Designing a minibinder for an archaeal DUF192 protein

The target is a DUF192 domain-containing protein from a Micrarchaeota archaeon.

Target sequence: MIVENKRNGKKVTCEKACTPLSQIRGLMFRREVIPILFDFFRDDIHPIHSFFVPSAFYAIYISSSGEVVDKFRVVPSELHRQNSGPARYLLEIDEKRAAWFKKGDRVVLDARMENT

Starting binder: SEEEEAEEEIEEITEEIREIFEGLKDDEDIEYILSKIKKLIKKAKKLMKKLKKMKNTKKIKKLKKKVKMMYKFLKMAYNIFLKYYIKLIKKNN

The two are predicted to dock like this:
């Protein structure tokens, strides 16, 4: 899965989390923060946790229309954080690449699995 | 000591959680996962009761906080897996 920000052309290759099992795990017990794109399949409020994650990360919530609606920093061991407005997608990402996105940005989600 | 034993119990519960989630696959046996989480919830609850009976040193206060957060995580995870399991049963009926 590739997330591209139309404002600046930045692209992020992400692991997908589309099942309840993968979404509860997220960054749990990973060696480092990796880009993970969650698909909740509808715009809604989607709480997250940060138990057992390796380090701080950024939560970037994206609406079904591809608009970044929320962005905030999450430290390890937070039980409950959530978006303030409806979003279908969540990008969990490191601080360095999180800087490529800001609220109001338009992104394109490309479900490419293959390298060519 | 009682403090050391409580720390060891916390580490044991943490390792069991790791085993569940590091080995987790999309086709995992949800009944098995629910059973394991339910047992861990009971362990965490017993450990909270044990810690409440101990002298409330600075270290014991920290352990109480750790176990309480662990208990809340386990309860949240149980509810999510339970909802998923119920959907699977209805889908197959």

All structures here are modelled, so every binding effect is a prediction, not a measurement.

1. Is it favourable to swap binder isoleucine 17 to valine, arginine 18 to asparagine and isoleucine 30 to tryptophan? Result: No, predicted binding is weaker, and the starting design remains the current lead. The original residues touch target Phe29, Phe52 and Leu21. The variant has no reliable placement, and no single swap can be blamed.

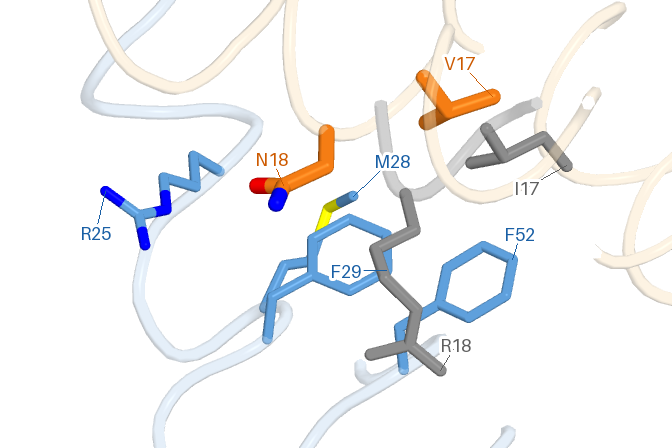
Isoleucine 17 to valine and arginine 18 to asparagine near target Phe29 and Phe52, with old side chains gray, new ones orange and target residues blue. Only one of the repeated predictions is pictured each time, with dashes for its possible hydrogen bonds; the text counts only contacts that most of the models share.

2. Does arginine 18 to methionine give the target a stronger partner? Result: No, a predicted equivalent, so it is not kept. Both side chains rest on target Phe29, suggesting that this contact does not need a charge.

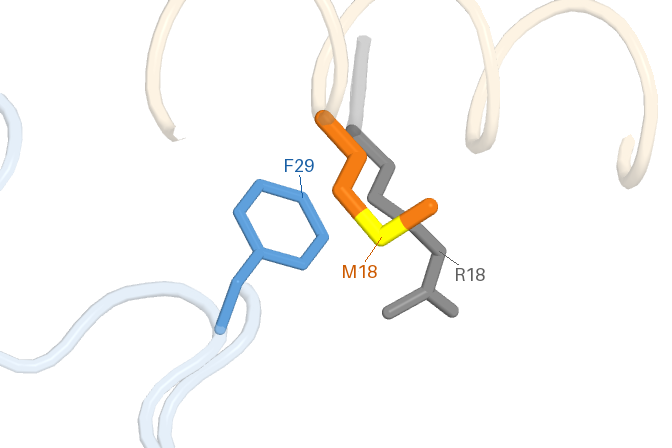
Arginine 18 to methionine beside target Phe29.

3. How do arginine 18 to tyrosine, isoleucine 33 to phenylalanine and methionine 69 to phenylalanine affect the binder? Result: The variant probably underperforms the current lead. Arg18 meets target Phe29 and Met69 meets target Phe51, while Ile33 has no steady partner. Three added rings may crowd the design, but its position is too uncertain to tell.

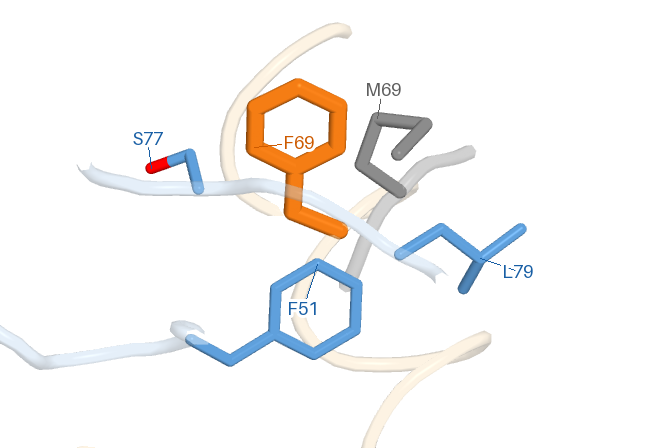
Methionine 69 to phenylalanine near target Phe51, Ser77 and Leu79.

4. After phenylalanine 21 to tyrosine, does binding go down? Result: Yes, it is predicted to fall. Binder Phe21, on the first helix, nestles against target Ile24, Arg25, Met28 and Phe29. Tyrosine yields no dependable bound structure, perhaps because its hydroxyl lacks a partner in this largely oily patch.

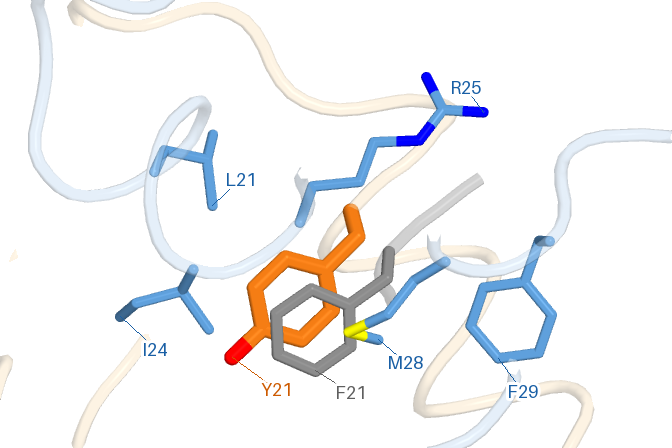
Phenylalanine 21 to tyrosine among target Ile24, Arg25, Met28 and Phe29.

5. Could you say whether lysine 72 to valine is favourable? Result: It is predicted to be neutral, so lysine stays. Both residues reach target Leu79 from the third helix, so lysine's carbon chain seems to matter more than its charged tip.

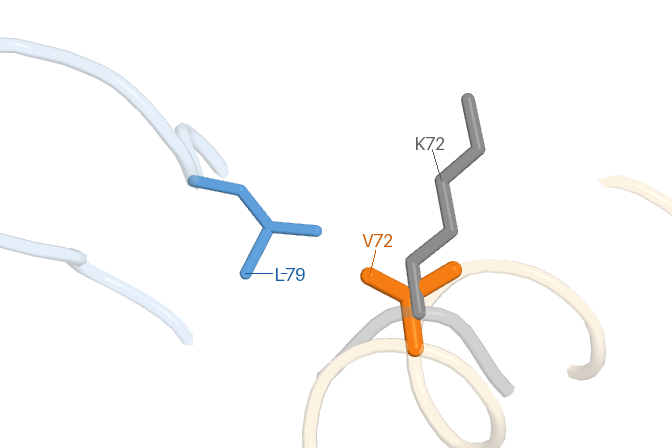
Lysine 72 to valine beside target Leu79.

6. Does phenylalanine 21 to tryptophan make a stronger partner than the current lead? Result: No, an equivalent one in the model, and phenylalanine stays. Tryptophan keeps target Ile24, Arg25 and Met28, loses Phe29, and both touches Leu21 and hydrogen-bonds to its backbone. A larger ring thus appears to fit, and a satisfied polar group may explain why it fares better than tyrosine.

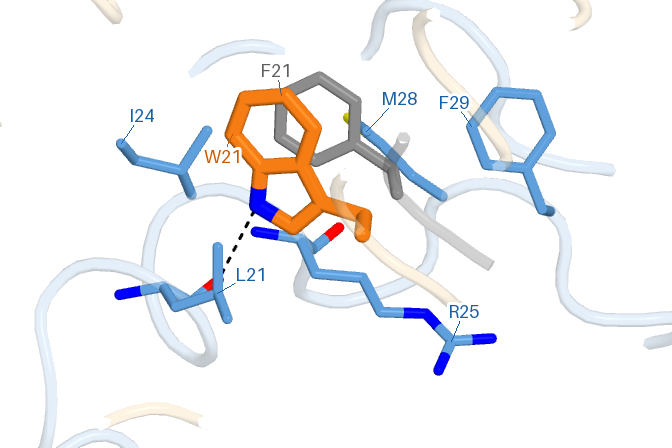
Phenylalanine 21 to tryptophan among target Leu21, Ile24, Arg25, Met28 and Phe29.

7. How does a variant with lysine 25 to leucine, methionine 76 to tyrosine and isoleucine 80 to proline compare? Result: It probably matches the current lead and is set aside. Position 25 still only grazes target Leu21, Tyr76 adds target Leu79 to its His49 contact, and Pro80 keeps target Ile24. Proline tends to disrupt helices, so gains and costs may cancel.

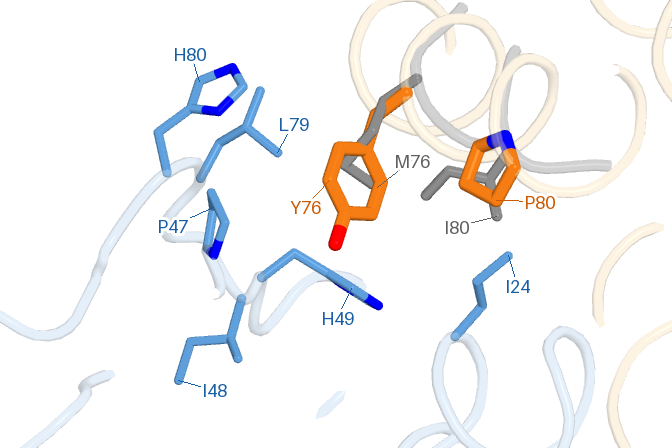
Methionine 76 to tyrosine and isoleucine 80 to proline near target Ile24, His49 and Leu79.

8. Does binding drop after phenylalanine 73 to tyrosine? Result: Yes, the predicted drop is large. Binder Phe73, on the third helix, sits among target Met28, His49, Phe51 and Phe52. The variant cannot be placed with confidence, suggesting that this hydrophobic site has no room or partner for a hydroxyl.

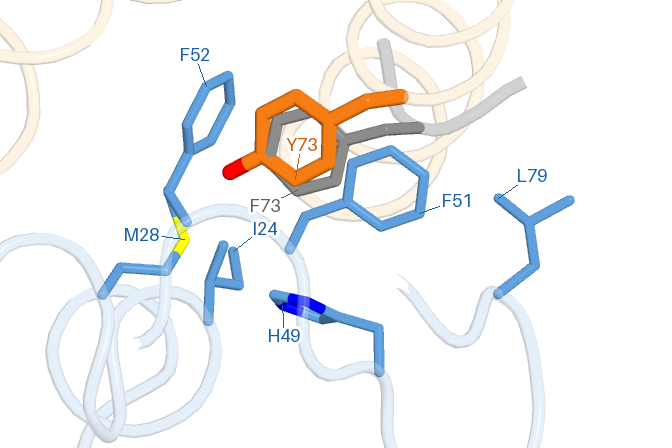
Phenylalanine 73 to tyrosine among target Met28, His49, Phe51 and Phe52.

9. Is phenylalanine 73 to arginine a favourable swap? Result: No, it is predicted to be highly unfavourable. No convincing binding arrangement emerges. Arginine removes the ring that meets target Met28, Phe51 and Phe52, and burying a charge there would probably be costly.

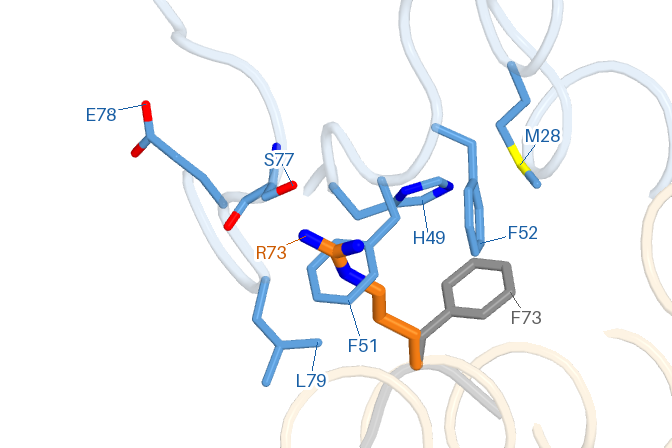
Phenylalanine 73 to arginine, laid onto the earlier design's pose, near target Met28, His49, Phe51 and Phe52.

10. Could you check whether isoleucine 30 to arginine makes a stronger partner? Result: No, predicted binding is equivalent, so isoleucine stays. This second-helix position loses its hold on target Leu21, while binder Glu22 gains a salt bridge to target Arg25. The lost contact may be minor, or the bridge may offset it.

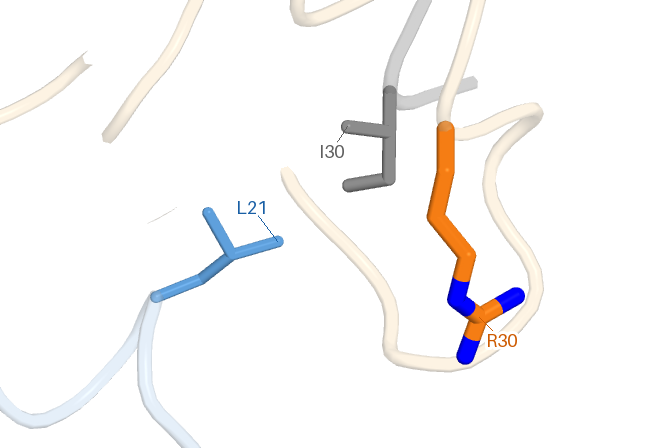
Isoleucine 30 to arginine near target Leu21.

11. What does methionine 70 to leucine do to the binder? Result: It probably matches the current lead and is not adopted. Methionine brushes target Phe51, whereas leucine settles against Phe52. Binder Thr14 loses Phe52 and binder Glu28 gains target Leu21, which looks like a reshuffling with little net effect.

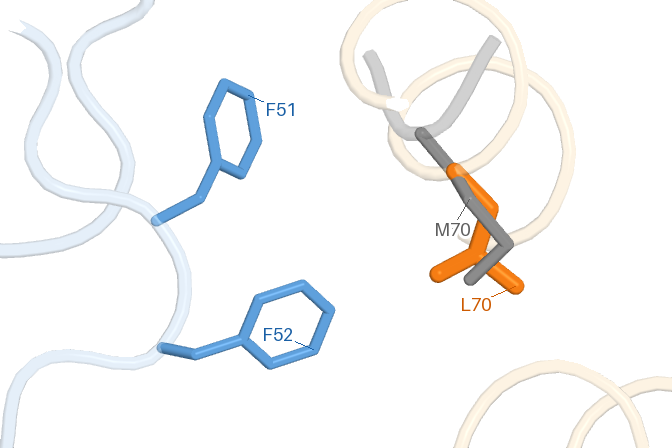
Methionine 70 to leucine beside target Phe51 and Phe52.

12. After isoleucine 17 to methionine, does binding go down? Result: No, it is predicted to rise, and this variant becomes the current lead. On the first helix, Met17 keeps target Phe52 and trades Phe29 for Phe51, plausibly through its longer, flexible reach. Binder Glu22 also gains a backbone hydrogen bond with target Arg25, and binder Asp26 meets target Thr19.

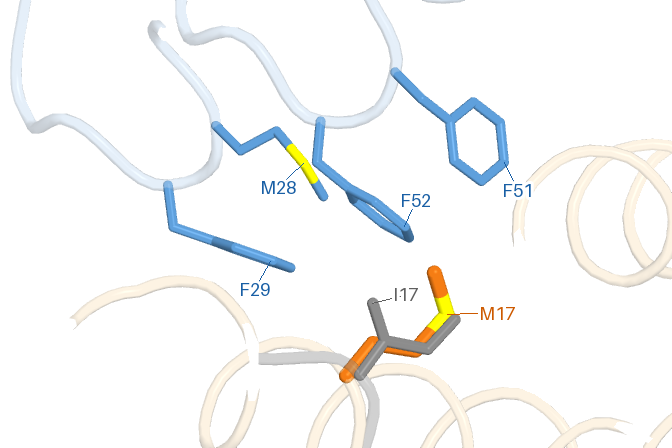
Isoleucine 17 to methionine among target Met28, Phe29, Phe51 and Phe52.

13. Are glutamate 28 to aspartate, methionine 69 to lysine and tyrosine 84 to glutamate favourable together? Result: No, predicted binding is far weaker. Position 28 still skims target Leu21. Lys69 keeps target Phe51 and trades Ser77 for Leu79, while Glu84 keeps target Pro20 but loses Thr19 and Leu21. A charge beside Phe51 may hurt, though no swap is isolated.

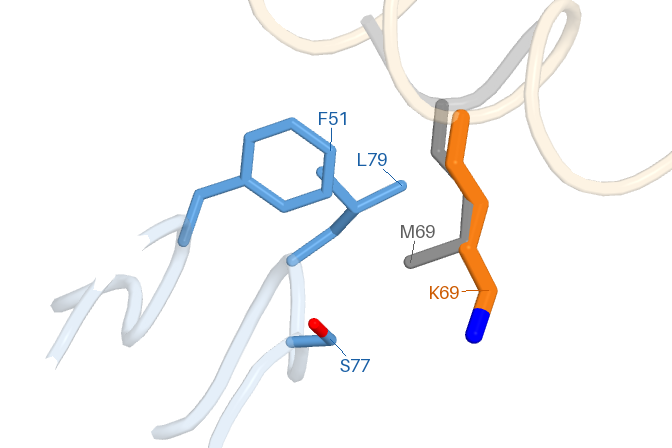
Methionine 69 to lysine near target Phe51, Ser77 and Leu79.

14. Do methionine 17 to isoleucine, glutamate 22 to valine and tyrosine 84 to glutamate give a stronger partner? Result: Yes, a stronger one in the model, and all three carry into the current lead. Ile17 returns to target Phe29 and Phe52. Val22 gives up the hydrogen bond but lies against target Arg25 and Phe29, a plausible fit for a small nonpolar residue. Glu84 retains only target Pro20. The credit is shared, but Glu84 alone seems unlikely to explain the previous variant's decline.

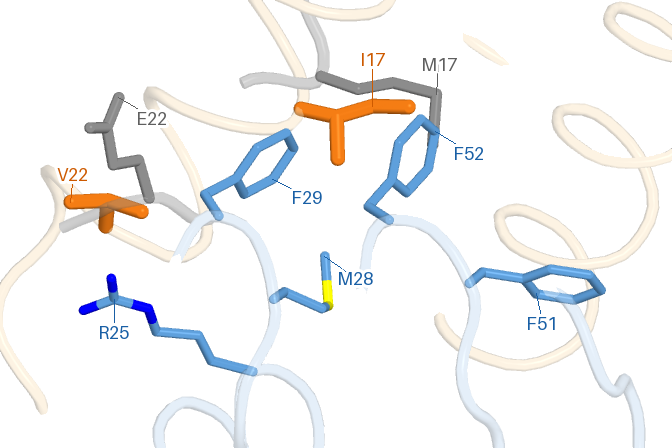
Methionine 17 to isoleucine and glutamate 22 to valine near target Arg25, Phe29, Phe51 and Phe52.

15. How does lysine 66 to phenylalanine affect the binder? Result: It probably outperforms the current lead and takes its place. Lysine has no lasting target contact, whereas the new third-helix ring meets target Phe51 and Phe52, likely covering more of their hydrophobic surface. Binder Met69 gains target Leu79 and Met70 gains Phe51, although Phe73 lets go of Phe52.

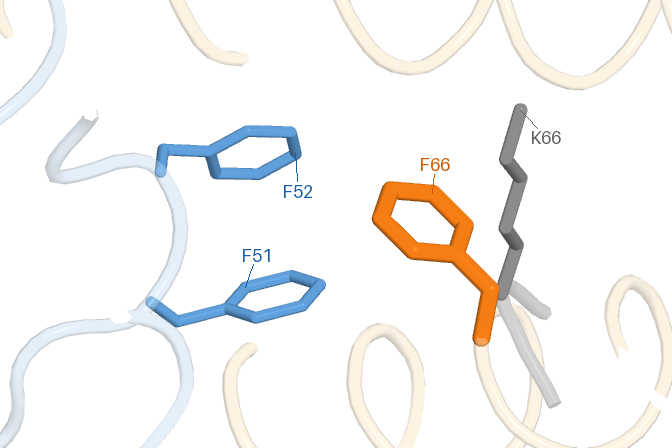
Lysine 66 to phenylalanine beside target Phe51 and Phe52.

16. Does binding fall after aspartate 26 to glutamate? Result: No, it stays level in the prediction, and aspartate is retained. Binder Asp26, in a loop, hydrogen-bonds to target Thr19. The longer glutamate only brushes target Thr19, Leu21 and Ser22, so that bond appears dispensable.

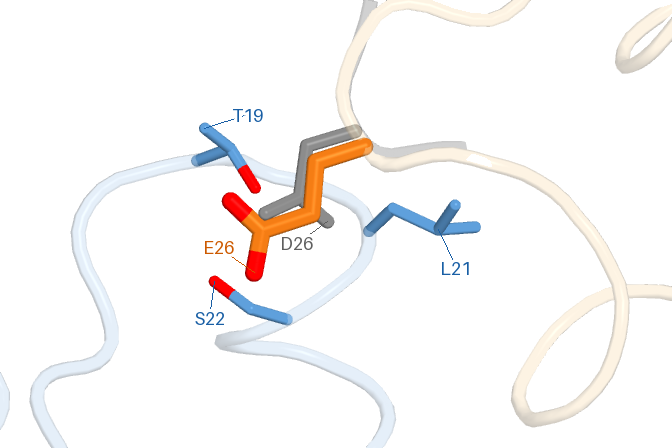
Aspartate 26 to glutamate near target Thr19, Leu21 and Ser22.

17. Could you say whether phenylalanine 73 to methionine is favourable? Result: No, predicted binding weakens. Phenylalanine here touches target Ile24, Met28, His49 and Phe51, while methionine reaches only Phe51 and Phe52. Being nonpolar seems insufficient without the ring's shape to fill the site.

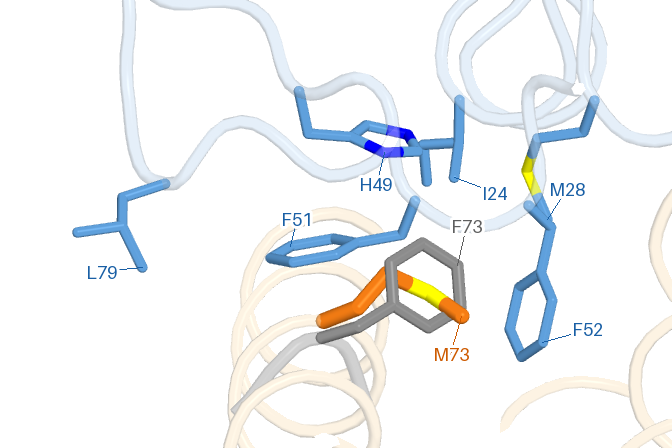
Phenylalanine 73 to methionine among target Ile24, Met28, His49, Phe51 and Phe52.

18. Do arginine 18 to glutamine, phenylalanine 81 to tyrosine and glutamate 84 to histidine make a stronger partner? Result: No, a much weaker one in the model. Gln18 keeps target Phe29 and His84 keeps target Pro20. Tyr81 holds target Pro20 and Leu21 but loses Ile24. Its hydroxyl may suit that nonpolar patch poorly, but the effects cannot be separated.

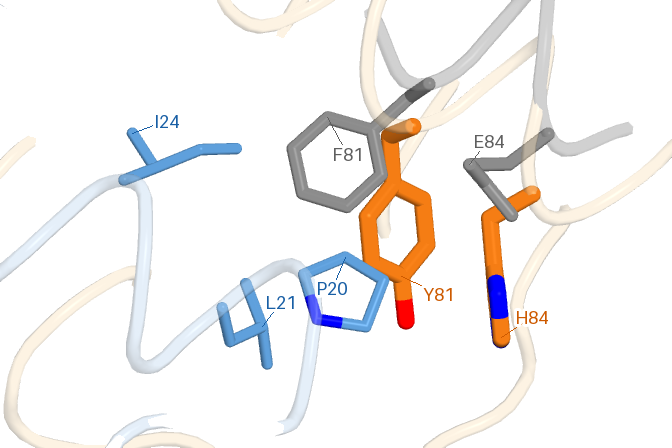
Phenylalanine 81 to tyrosine and glutamate 84 to histidine near target Pro20, Leu21 and Ile24.

19. How does glutamate 84 to arginine compare with the current lead? Result: It probably underperforms, so glutamate stays. Both residues lean on target Pro20, so the contacts do not explain the difference. The charge reversal may play a part.

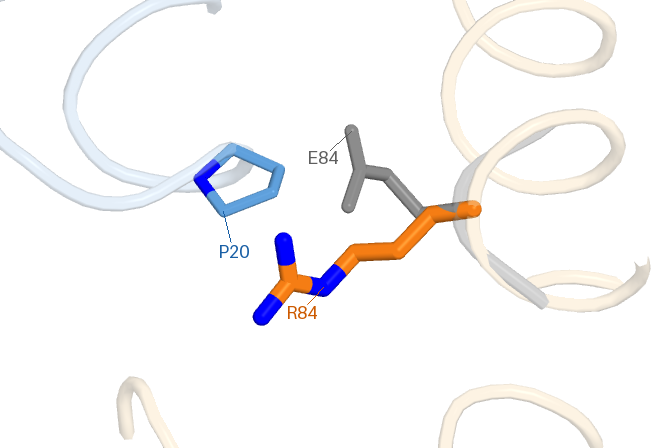
Glutamate 84 to arginine beside target Pro20.

The best design overall is variant 15, which carries glutamate 22 to valine, lysine 66 to phenylalanine and tyrosine 84 to glutamate. It is predicted to bind far better than the starting design, with a confidently modelled interface.

Final binder: SEEEEAEEEIEEITEEIREIFVGLKDDEDIEYILSKIKKLIKKAKKLMKKLKKMKNTKKIKKLKKFVKMMYKFLKMAYNIFLKEYIKLIKKNN

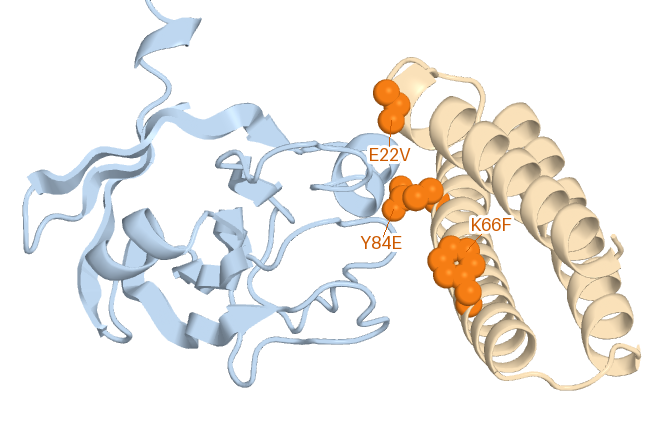
The whole final complex, with the target pale blue, the binder pale orange and side chains that differ from the start as orange spheres.

For this target, the predictions favour broad hydrophobic coverage from the binder's first and third helices. Binder position 73 does best as phenylalanine, facing target Ile24, Met28, His49 and Phe51. Position 21 suits phenylalanine or tryptophan against the target helix around Ile24, and a phenylalanine at 66 usefully covers target Phe51 and Phe52. Nonpolar binder residues at 17 and 22 meet target Phe29, Met69 meets target Phe51, and Phe81 covers target Pro20, Leu21 and Ile24, though the separate value of Val22, Met69 and Phe81 is untested.

Binder positions 18, 26, 30, 70 and 72 each tolerate a substitution with no predicted gain. The predictions argue against tyrosine at 21, against tyrosine, arginine or methionine at 73, and against arginine in place of glutamate at 84.